# An antibody against the N-terminal segment of a gamma carbonic anhydrase family protein

A methionine, the very first residue of the target chain, marked one end of the site examined here, offering a flexible, nonpolar side chain and a backbone open to hydrogen bonding. The target was a gamma carbonic anhydrase family protein from Actinomycetota, and the binder was an antibody Fv.

Target sequence: MPIYALGDLVPDIDSSAYIHPEAVVIGNVTIGSESSVWACAVLRGDDGVISVGNRSNVQDGAVIHTTPIYATTIGDNCTIGHLAHLEGCTIEDGALVGTASVVLHDARVQSGALVGANAVVTGGTVVPPGQWL

Starting design: VH: EVQLVESGGGLVQPGGSLRLSCAASGFTSSYAFYHWVRQAPGKGLEWVASIDTLRGRTSYADSVKGRFTISADTSKNTAYLQMNSLRAEDTAVYYCARLDIATSEGGELYPDHTYWGQGTLVTVSS VL: DIQMTQSPSSLSASVGDRVTITCRASQSIYGDVAWYQQKPGKAPKLLIYSTDTLDSGVPSRFSGSRSGTDFTLTISSLQPEDFATYYCQQFDIIKRPLTFGQGTKVEIK

In silico complex, binder last:
């Protein structure tokens, strides 16, 4: 089972979501309808909240953490690319986070934005619609 | 000692309604599911509905959606099944089952022990 | 939706025989399986939960195992009190329904 409690913190996963058997979902994590989490992806909601909206996918090997101050929020219809690292950021509906990119605390990836492969979005950055390298 | 006791079964005409109760005692787990499972005469076990004790989330078999409603009253340790628009094919013994969710030493959640009541007969006949 | 296909639907055996019953999940290798024994007019009795853990008071001649999506109940030496119908059952914490196999009737030969 890839579903883990931390004390009273239990993941809340919609019954229509797909969680790959080799994924790891820990603690205060909410996953919406028709979303998917793929092999070796890790969502660890120990210090704060992680939320994933509807019809979003967290691809293989992505690592999603959070912070006490800044929650990690992924909206609807998002793609979180392979090996991406997210920590304490906001990914708005329809945004794409590219393979092996990093999105740090208080960053906001706006709707229609595409974070390029291997890009680093430093803390507090706002990524507008369009491509970010 | 843990115990589940079903009640509320009986004879009812097609189109009628019944409310089943499942009174639970002796349970200590904070995370569990109550299930209603039915067995028609000479047939196998069929899952009907479920509700969890943590968030009150419900799920239903397709055969009963829109007609049956599962609920729980945590203050009374009781689960309920409201059955409306009953049909002849709903005739069965209805069991209450409680499935506890355990946590391993490493934090992994898994389905643990399941407890069953004695069943209550529902007969839908003219 | 998960389907549990149980085989065989019935079998005849003698006291002392080794009996094997199999359930196959149609998808998801995720959930654990429970095994139940049911005698006429009685509620199902839990034998095994979490795929291979015997319930309290269940004789050690009962065992459970898994290979991929195939789950097996084994009775190493059938006893007179073991003639009954057996059900497998899967529960998925995410999808949440109980899914039962259609049952296996074990009859005296």
């Amino acid at each position: 089972m890839p579903i883990y409690a931390l004390g009273d913190l239990v993941p809340d996963i919609d019954s229509s979501a797909y969680i790959h058997p080799e994924a790891v979902v820990i603690g205060n994590v909410t996953i919406g309808s028709e979303s998917s989490v793929w092999a070796c992806a890790v969502l660890r909601g120990d210090d704060g909240v992680i939320s994933v909206g509807n019809r979003s996918n967290v691809q293989d090997g992505a690592v999603i953490h959070t912070t006490p101050i800044y929650a990690t929020t992924i909206g609807d219809n998002c793609t979180i690319g392979h090996l991406a690292h997210l920590e304490g950021c906001t990914i708005e509906d329809g945004a794409l986070v590219g393979t092996a990119s990093v999105v740090l605390h208080d960053a906001r990836v706006q709707s229609g934005a595409l974070v390029g492969a291997n890009a680093v979005v430093t803390g507090g950055t706002v990524v507008p619609p369009g491509q970010w390298l | 000692e843990v115990q589940l006791v079903e009640s509320g079964g009986g004879l009812v005409q097609p189109g009628g309604s019944l409310r089943l109760s499942c009174a639970a005692s002796g349970f200590t787990s904070s995370y569990a599911f109550y299930h209603w499972v039915r067995q028609a005469p000479g047939k196998g076990l069929e899952w009907v509905a479920s509700i969890d004790t943590l968030r009150g989330r419900t799920s239903y078999a397709d055969s009963v959606k829109g007609r049956f409603t599962i609920s729980a009253d945590t203050s009374k340790n009781t689960a309920y099944l409201q059955m409306n628009s009953l049909r002849a094919e709903d005739t069965a013994v209805y069991y209450c089952a409680r499935l506890d969710i355990a946590t391993s030493e490493g934090g992994e959640l898994y389905p643990d022990h399941t407890y069953w009541g004695q069943g209550t007969l529902v007969t839908v006949s003219s | 939706d998960i389907q549990m296909t149980q085989s065989p639907s019935s079998l005849s055996a003698s006291v002392g025989d080794r009996v094997t019953i199999t359930c196959r999940a149609s998808q998801s290798i995720y959930g654990d399986v429970a095994w139940y024994q049911q005698k006429p007019g009685k509620a199902p009795k839990l034998l095994i939960y979490s795929t291979d853990t015997l319930d309290s008071g269940v004789p050690s001649r009962f065992s459970g195992s898994r290979s991929g999506t195939d789950f097996t109940l084994t009775i190493s030496s059938l006893q007179p009190e073991d003639f009954a119908t057996y059900y497998c059952q899967q529960f998925d914490i995410i999808k949440r329904p109980l899914t039962f196999g259609q049952g296996t009737k074990v009859e005296i030969k």

All structures and changes in binding described here were predicted by computation, and none was measured experimentally. Numbering is sequential along each chain and follows no antibody convention. Binder residues are labelled heavy or light, and each mutant was built on, and compared with, the best design up to that point, called the reference.

The site consisted of loops flanking a short strand, target D12 to D14. In the starting model, CDR-H3 lay along the target's first residues, while CDR-H2 met target V10 and D12. The light chain covered nonpolar side chains, including target M1, I3, I19 and P21, and reached the backbone of target I13.

## CDR-H3 and the neighbouring CDR-L3

The first mutant, G to L at heavy position 107, was strongly disfavored by the calculation. Heavy G107 had been hydrogen-bonded, backbone to backbone, to target A5, whereas the mutant could not be placed reliably on the target. Glycine permits close approach and unusual backbone angles, and leucine may have denied the loop either one.

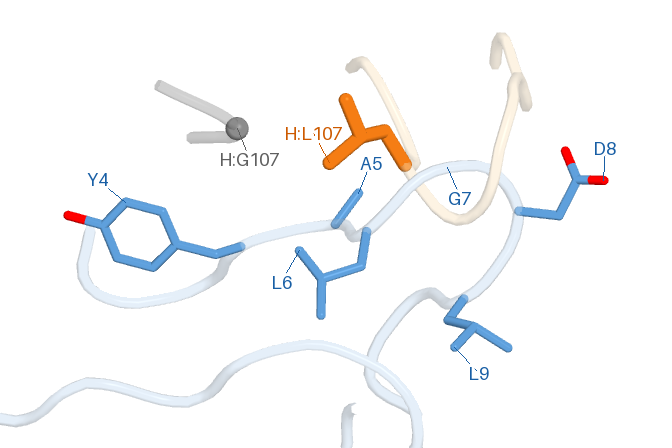
G to L at heavy position 107, overlaid on the reference pose beside target Y4 to L9, with the old residue gray, the new one orange and the target blue. These views use one predicted model apiece and draw its polar contacts as dashes; the text counts only contacts that most of the models share.

H to K at heavy position 113, together with I to L at light position 93, came out ahead in the prediction. Neither residue at heavy 113 made lasting contact with the target, and both residues at light 93 rested against target M1. The contacts thus did not explain the gain or assign it to either mutation. Both were carried into the new reference.

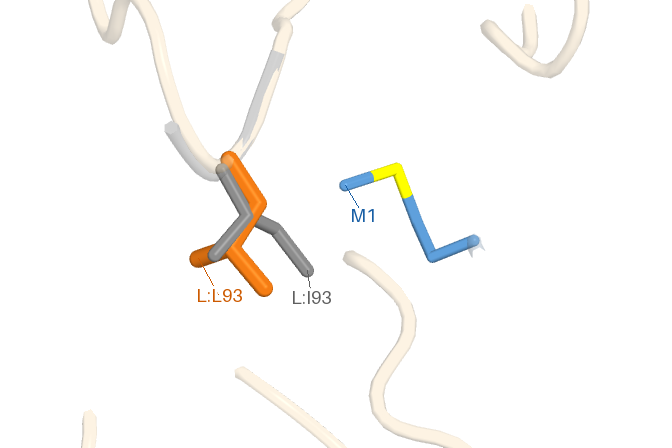
I to L at light position 93, beside target M1.

Combining E to R at heavy position 108 with K to R at light position 95 was predicted to be harmless but no improvement, and the reference stood. Heavy R108 still lay against target Y4 but gave up the glutamate's packing and hydrogen bond with target M1. Light K95 had bonded to the backbone of target S15, which arginine only grazed. Nearby, light Y30 exchanged contact with target P2 for contact with target I19.

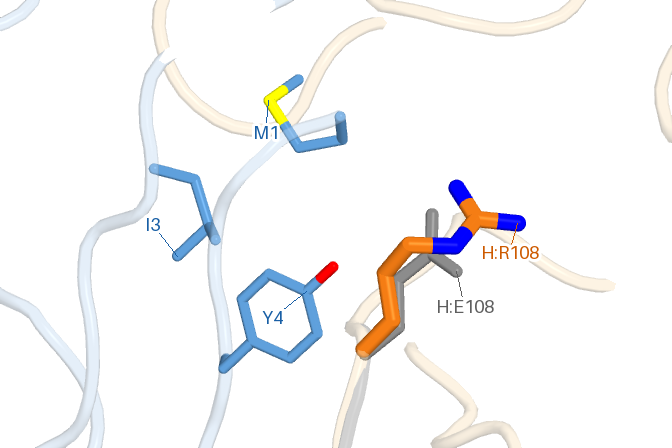
E to R at heavy position 108, with target M1, I3 and Y4.

On its own, K to R at light position 95 came out far behind in the prediction. The hydrogen bond to target S15 again dwindled to a marginal contact. Since this mutant differed from the previous one only at heavy 108, the arginine there appeared to have offset the penalty, although the contacts did not make clear how.

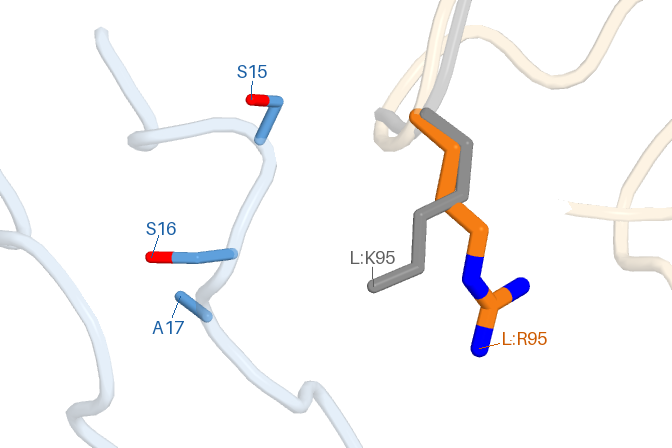
K to R at light position 95, with target S15, S16 and A17.

## Around the short strand and the target's first residues

L to T at heavy position 54, paired with R to N at light position 96, was expected to hurt severely. The smaller, more polar threonine scarcely reached target V10, against which leucine had rested. Asparagine, much shorter than arginine, lost the hydrogen bond to the backbone of target I13, and the salt bridge from heavy R55 to target D12 also disappeared. The hold around the strand seemed to loosen as a whole, with neither mutation separately accountable.

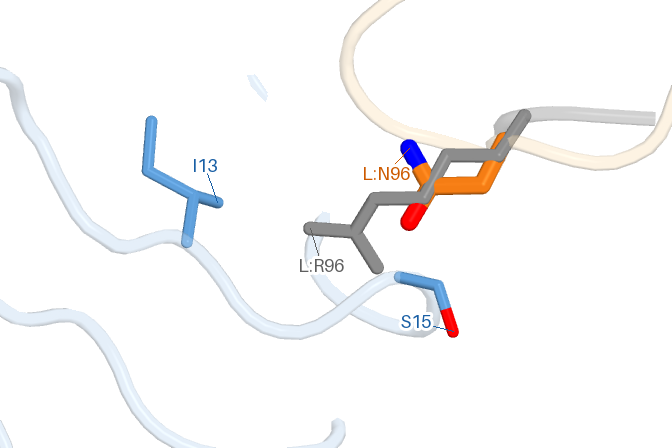
R to N at light position 96, with target I13 and S15.

The calculation also strongly disfavored L to A at heavy position 109 combined with R to N at light position 96. In the reference, heavy L109 paired its backbone with that of target I3 and lay across target I3, Y4 and A5, while light R96 bonded to target I13. The mutant yielded no dependable arrangement of the complex, so the cost of each shortened side chain could not be traced.

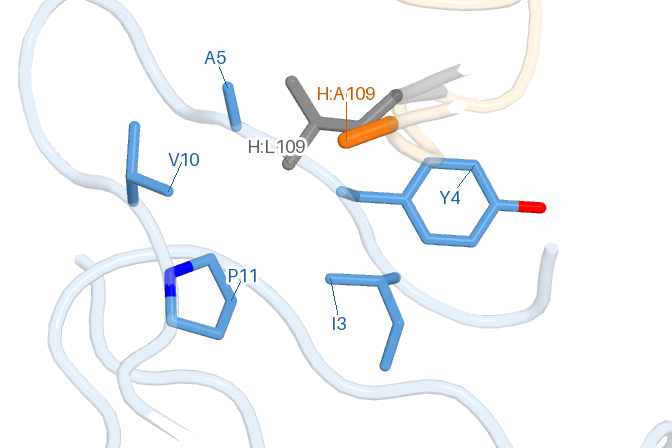
L to A at heavy position 109, overlaid on the reference pose with target I3, Y4, A5, V10 and P11.

G to L at heavy position 56 was predicted to be helpful and joined the reference. Neither residue engaged the target consistently, so direct contact did not account for the gain. The position lay between heavy R55 and R57, the arginines facing target D12, and replacing a flexible glycine may have steadied their loop.

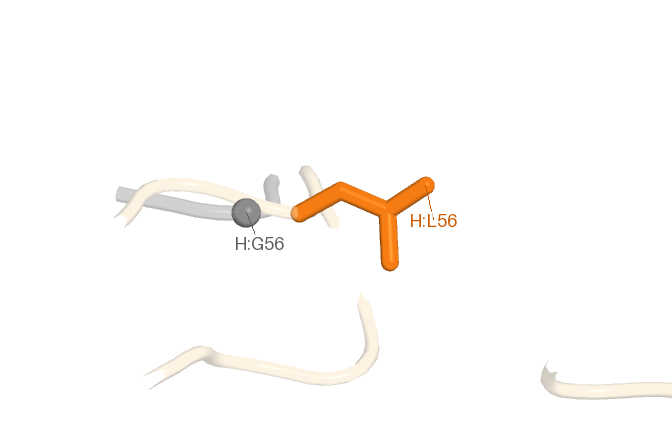
G to L at heavy position 56, with no target residue near enough to be drawn.

A mutant carrying R to E at heavy position 55 and I to Y at light position 94 fell far behind this reference in the prediction. Heavy R55 had formed a salt bridge with target D12, packed against it and bonded to the backbone of target V10 and P11. Light I94 had lain against target S15 and I19. No trustworthy placement emerged for the mutant. Repulsion between glutamate and aspartate was a plausible cause, as was crowding by the tyrosine ring.

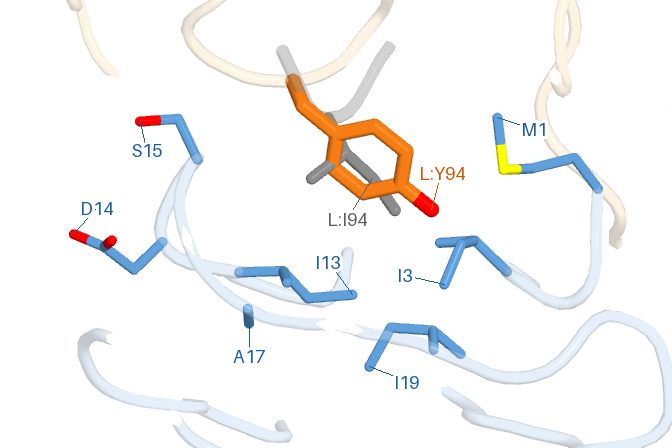
I to Y at light position 94, overlaid on the reference pose among target residues including I3, S15 and I19.

K to R at light position 95, now in the presence of heavy L56, was again disfavored by the calculation, though less severely than when last made alone. This time arginine preserved the lysine's hydrogen bond to the backbone of target S15 and also bonded to that of target A17. Loss of that contact therefore could not be the general explanation for arginine's poor showing, and added hydrogen bonding did not guarantee a better prediction.

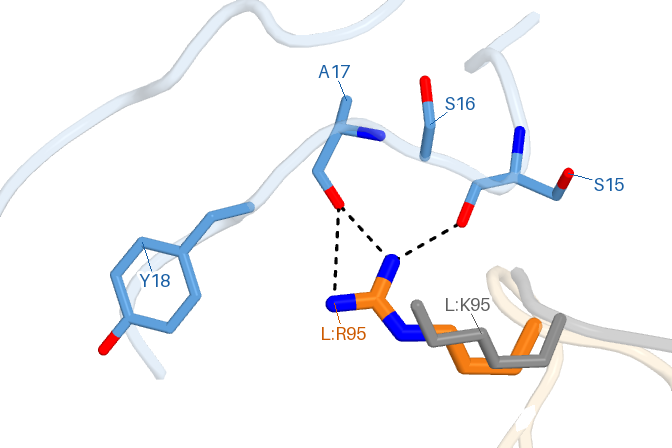
K to R at light position 95, with target S15 to Y18.

R to V at heavy position 57, made with G to N at heavy position 107, was predicted to be very harmful. The original residues had supplied a salt bridge to target D12 and a backbone hydrogen bond to target A5, respectively, and the mutant's position on the target was uncertain. Valine could not replace the charge, and asparagine may have been as awkward as leucine at heavy 107. Either might have sufficed.

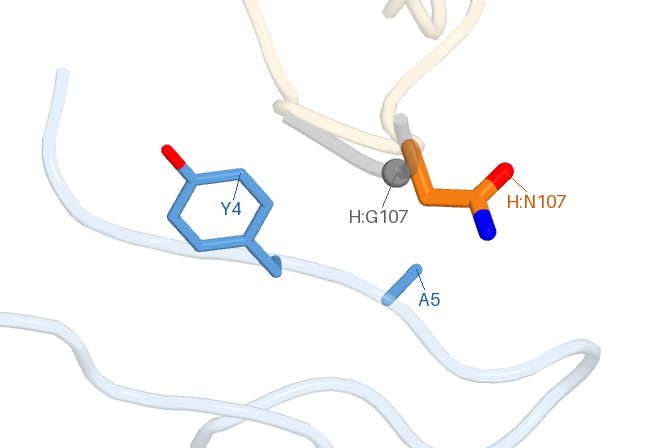
G to N at heavy position 107, with target Y4 and A5.

R to K at heavy position 57 and L to V at light position 93 were together strongly disfavored by the calculation. Lysine retained the salt bridge to target D12. Valine packed against target M1, which light L93 only brushed in this reference, and heavy E108 gained packing there too. However, light R96 lost its hydrogen bond to target I13. That loss may have outweighed the gains, suggesting that even conservative mutations can be costly through their effects elsewhere.

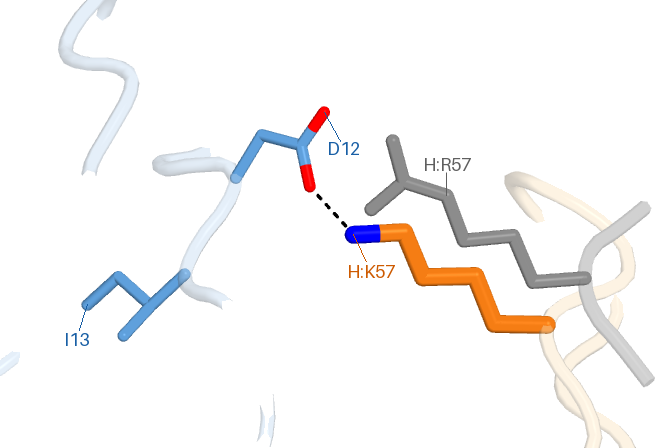
R to K at heavy position 57, with target D12 and I13.

## The nonpolar surface of the target's loops

Made alone, L to A at heavy position 109 was expected to hurt greatly. Leucine had spanned target I3, Y4 and A5, and without it the complex could not be modelled with confidence, even with light R96 intact. Alanine can form the same backbone hydrogen bond, so the bulk of the leucine side chain was probably what held this stretch in place.

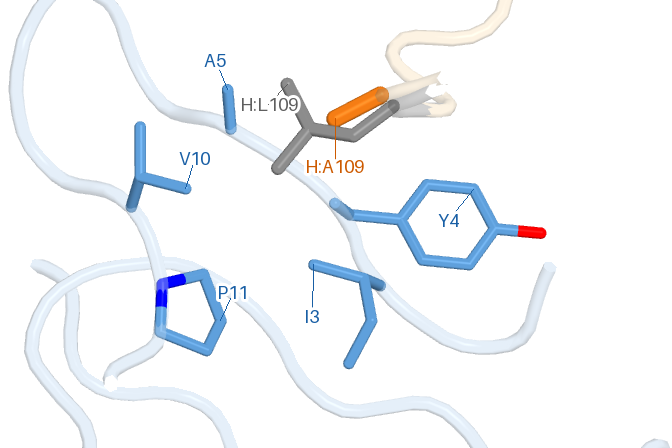
L to A at heavy position 109, with target I3 to A5, V10 and P11.

The prediction put E to F at heavy position 108, with Y to W at light position 30, far behind the reference. Phenylalanine lay against target M1 and Y4 but lacked the glutamate's hydrogen bond to the backbone of target M1. In CDR-L1, tryptophan covered target M1, P2 and P21 just as tyrosine had. The missing bond was at best a partial explanation, since heavy R108 had also lacked it without evident cost. One of the larger rings may have fitted poorly.

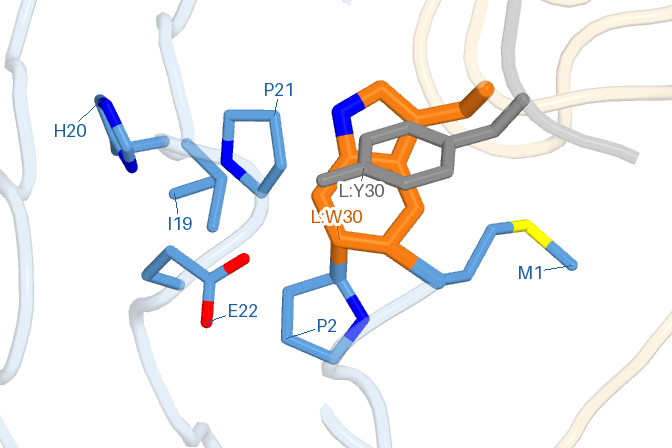
Y to W at light position 30, with target M1, P2 and I19 to E22.

G to V at heavy position 106, alongside G to I at heavy position 107, was predicted to be highly harmful. Heavy G106 had only skimmed target Y4, while heavy G107 had made its backbone hydrogen bond to target A5. With both replaced, the model offered no reliable position for the antibody. Valine and isoleucine branch close to the backbone and may have restricted or crowded this part of CDR-H3. Their effects could not be separated, but the result agreed with those of the earlier mutants that lacked glycine at heavy 107.

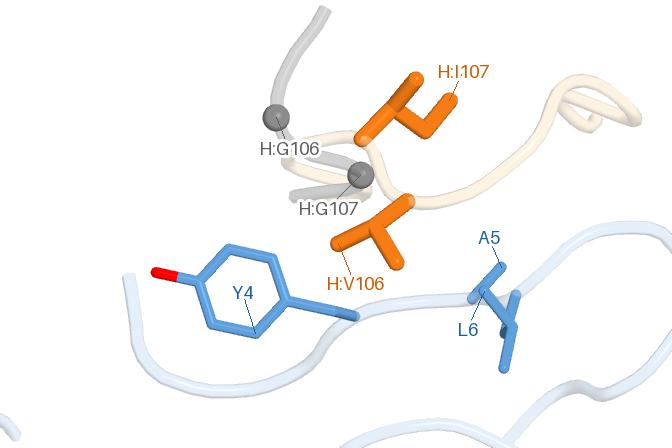
G to V at heavy position 106 and G to I at heavy position 107, with target Y4, A5 and L6.

L to M at heavy position 54, together with L to I at light position 93, was predicted to be harmful. Methionine, like threonine before it, made only glancing contact with target V10. Isoleucine, the starting residue at light 93, lost even the faint contact that leucine had with target M1. Poorer nonpolar contact at either position could have been responsible.

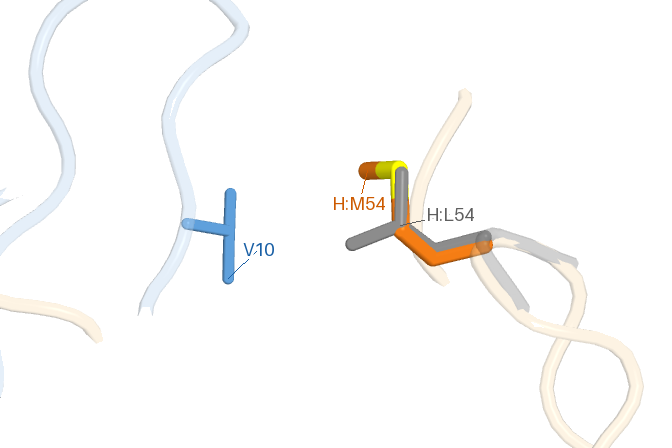
L to M at heavy position 54, beside target V10.

E to Q at heavy position 108, together with P to T at light position 97, was favored by the calculation, and both mutations were kept. Glutamine preserved the hydrogen bond to the backbone of target M1 and the contact with target Y4, and added packing against target M1. Light 97 had no persistent target contact before or after. Elsewhere, light Y30 gained contact with target I19, while light I94 and K95 let go of target S15. A neutral amide may have suited these nonpolar surroundings, or removing proline may have let CDR-L3 resettle; the two effects were not separated.

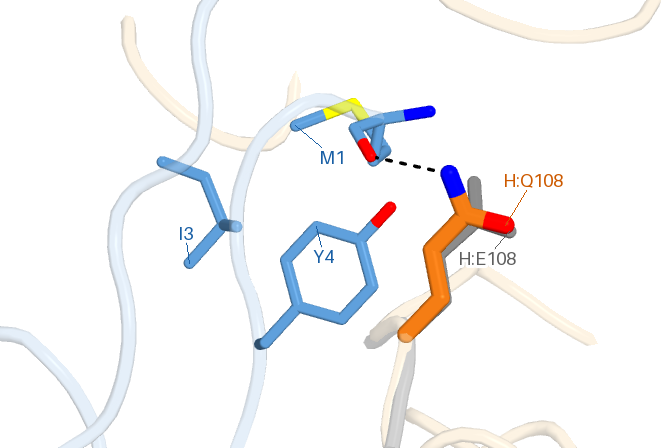
E to Q at heavy position 108, with target M1, I3 and Y4.

## The interface as a whole

That mutant was the best design overall and came out far ahead of the start in the prediction. It differed from the starting design in carrying heavy L56, Q108 and K113, and light L93 and T97.

Final design: VH: EVQLVESGGGLVQPGGSLRLSCAASGFTSSYAFYHWVRQAPGKGLEWVASIDTLRLRTSYADSVKGRFTISADTSKNTAYLQMNSLRAEDTAVYYCARLDIATSEGGQLYPDKTYWGQGTLVTVSS VL: DIQMTQSPSSLSASVGDRVTITCRASQSIYGDVAWYQQKPGKAPKLLIYSTDTLDSGVPSRFSGSRSGTDFTLTISSLQPEDFATYYCQQFDLIKRTLTFGQGTKVEIK

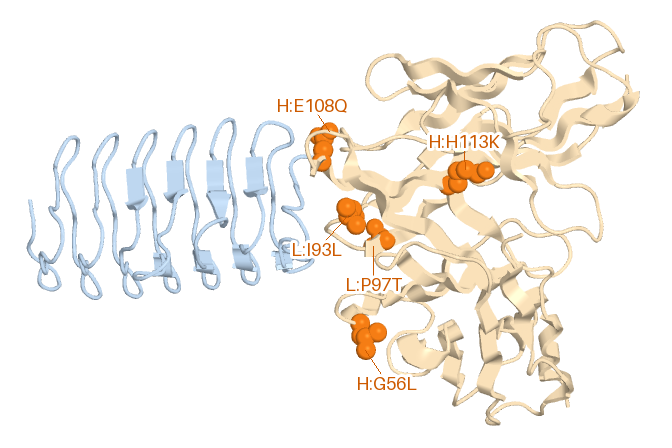
The final complex, with the target pale blue, the binder pale orange and side chains that differ from the start shown as orange spheres.

The predictions favored a binder that paired its CDR-H3 backbone with target I3 and A5, using glycine at heavy 107 and a substantial nonpolar side chain, leucine, at heavy 109. Single mutations supported both preferences. Between them, heavy 108 appeared more tolerant, with glutamine contacting target M1 and Y4 in the best design.

The other contact preferences rested on paired mutations and modelled structures. Target D12 was best met by the positively charged heavy R55 and R57, and the backbone of target I13 by the long reach of light R96. Target V10 was covered by heavy L54 and Y31. Light Y30, L93 and I94 supplied aromatic and aliphatic surface to the patch formed by target M1, P2, I3, I19 and P21, with light Y30 also bonding to the backbone of target I19. Away from direct contact, leucine was favored over glycine at heavy 56.

The calculations argued most directly against adding a side chain at heavy 107, trimming heavy L109, or introducing arginine alone at light 95. More tentatively, they argued against replacing the arginines facing the target's strand, exchanging heavy L54, or enlarging light Y30 or I94.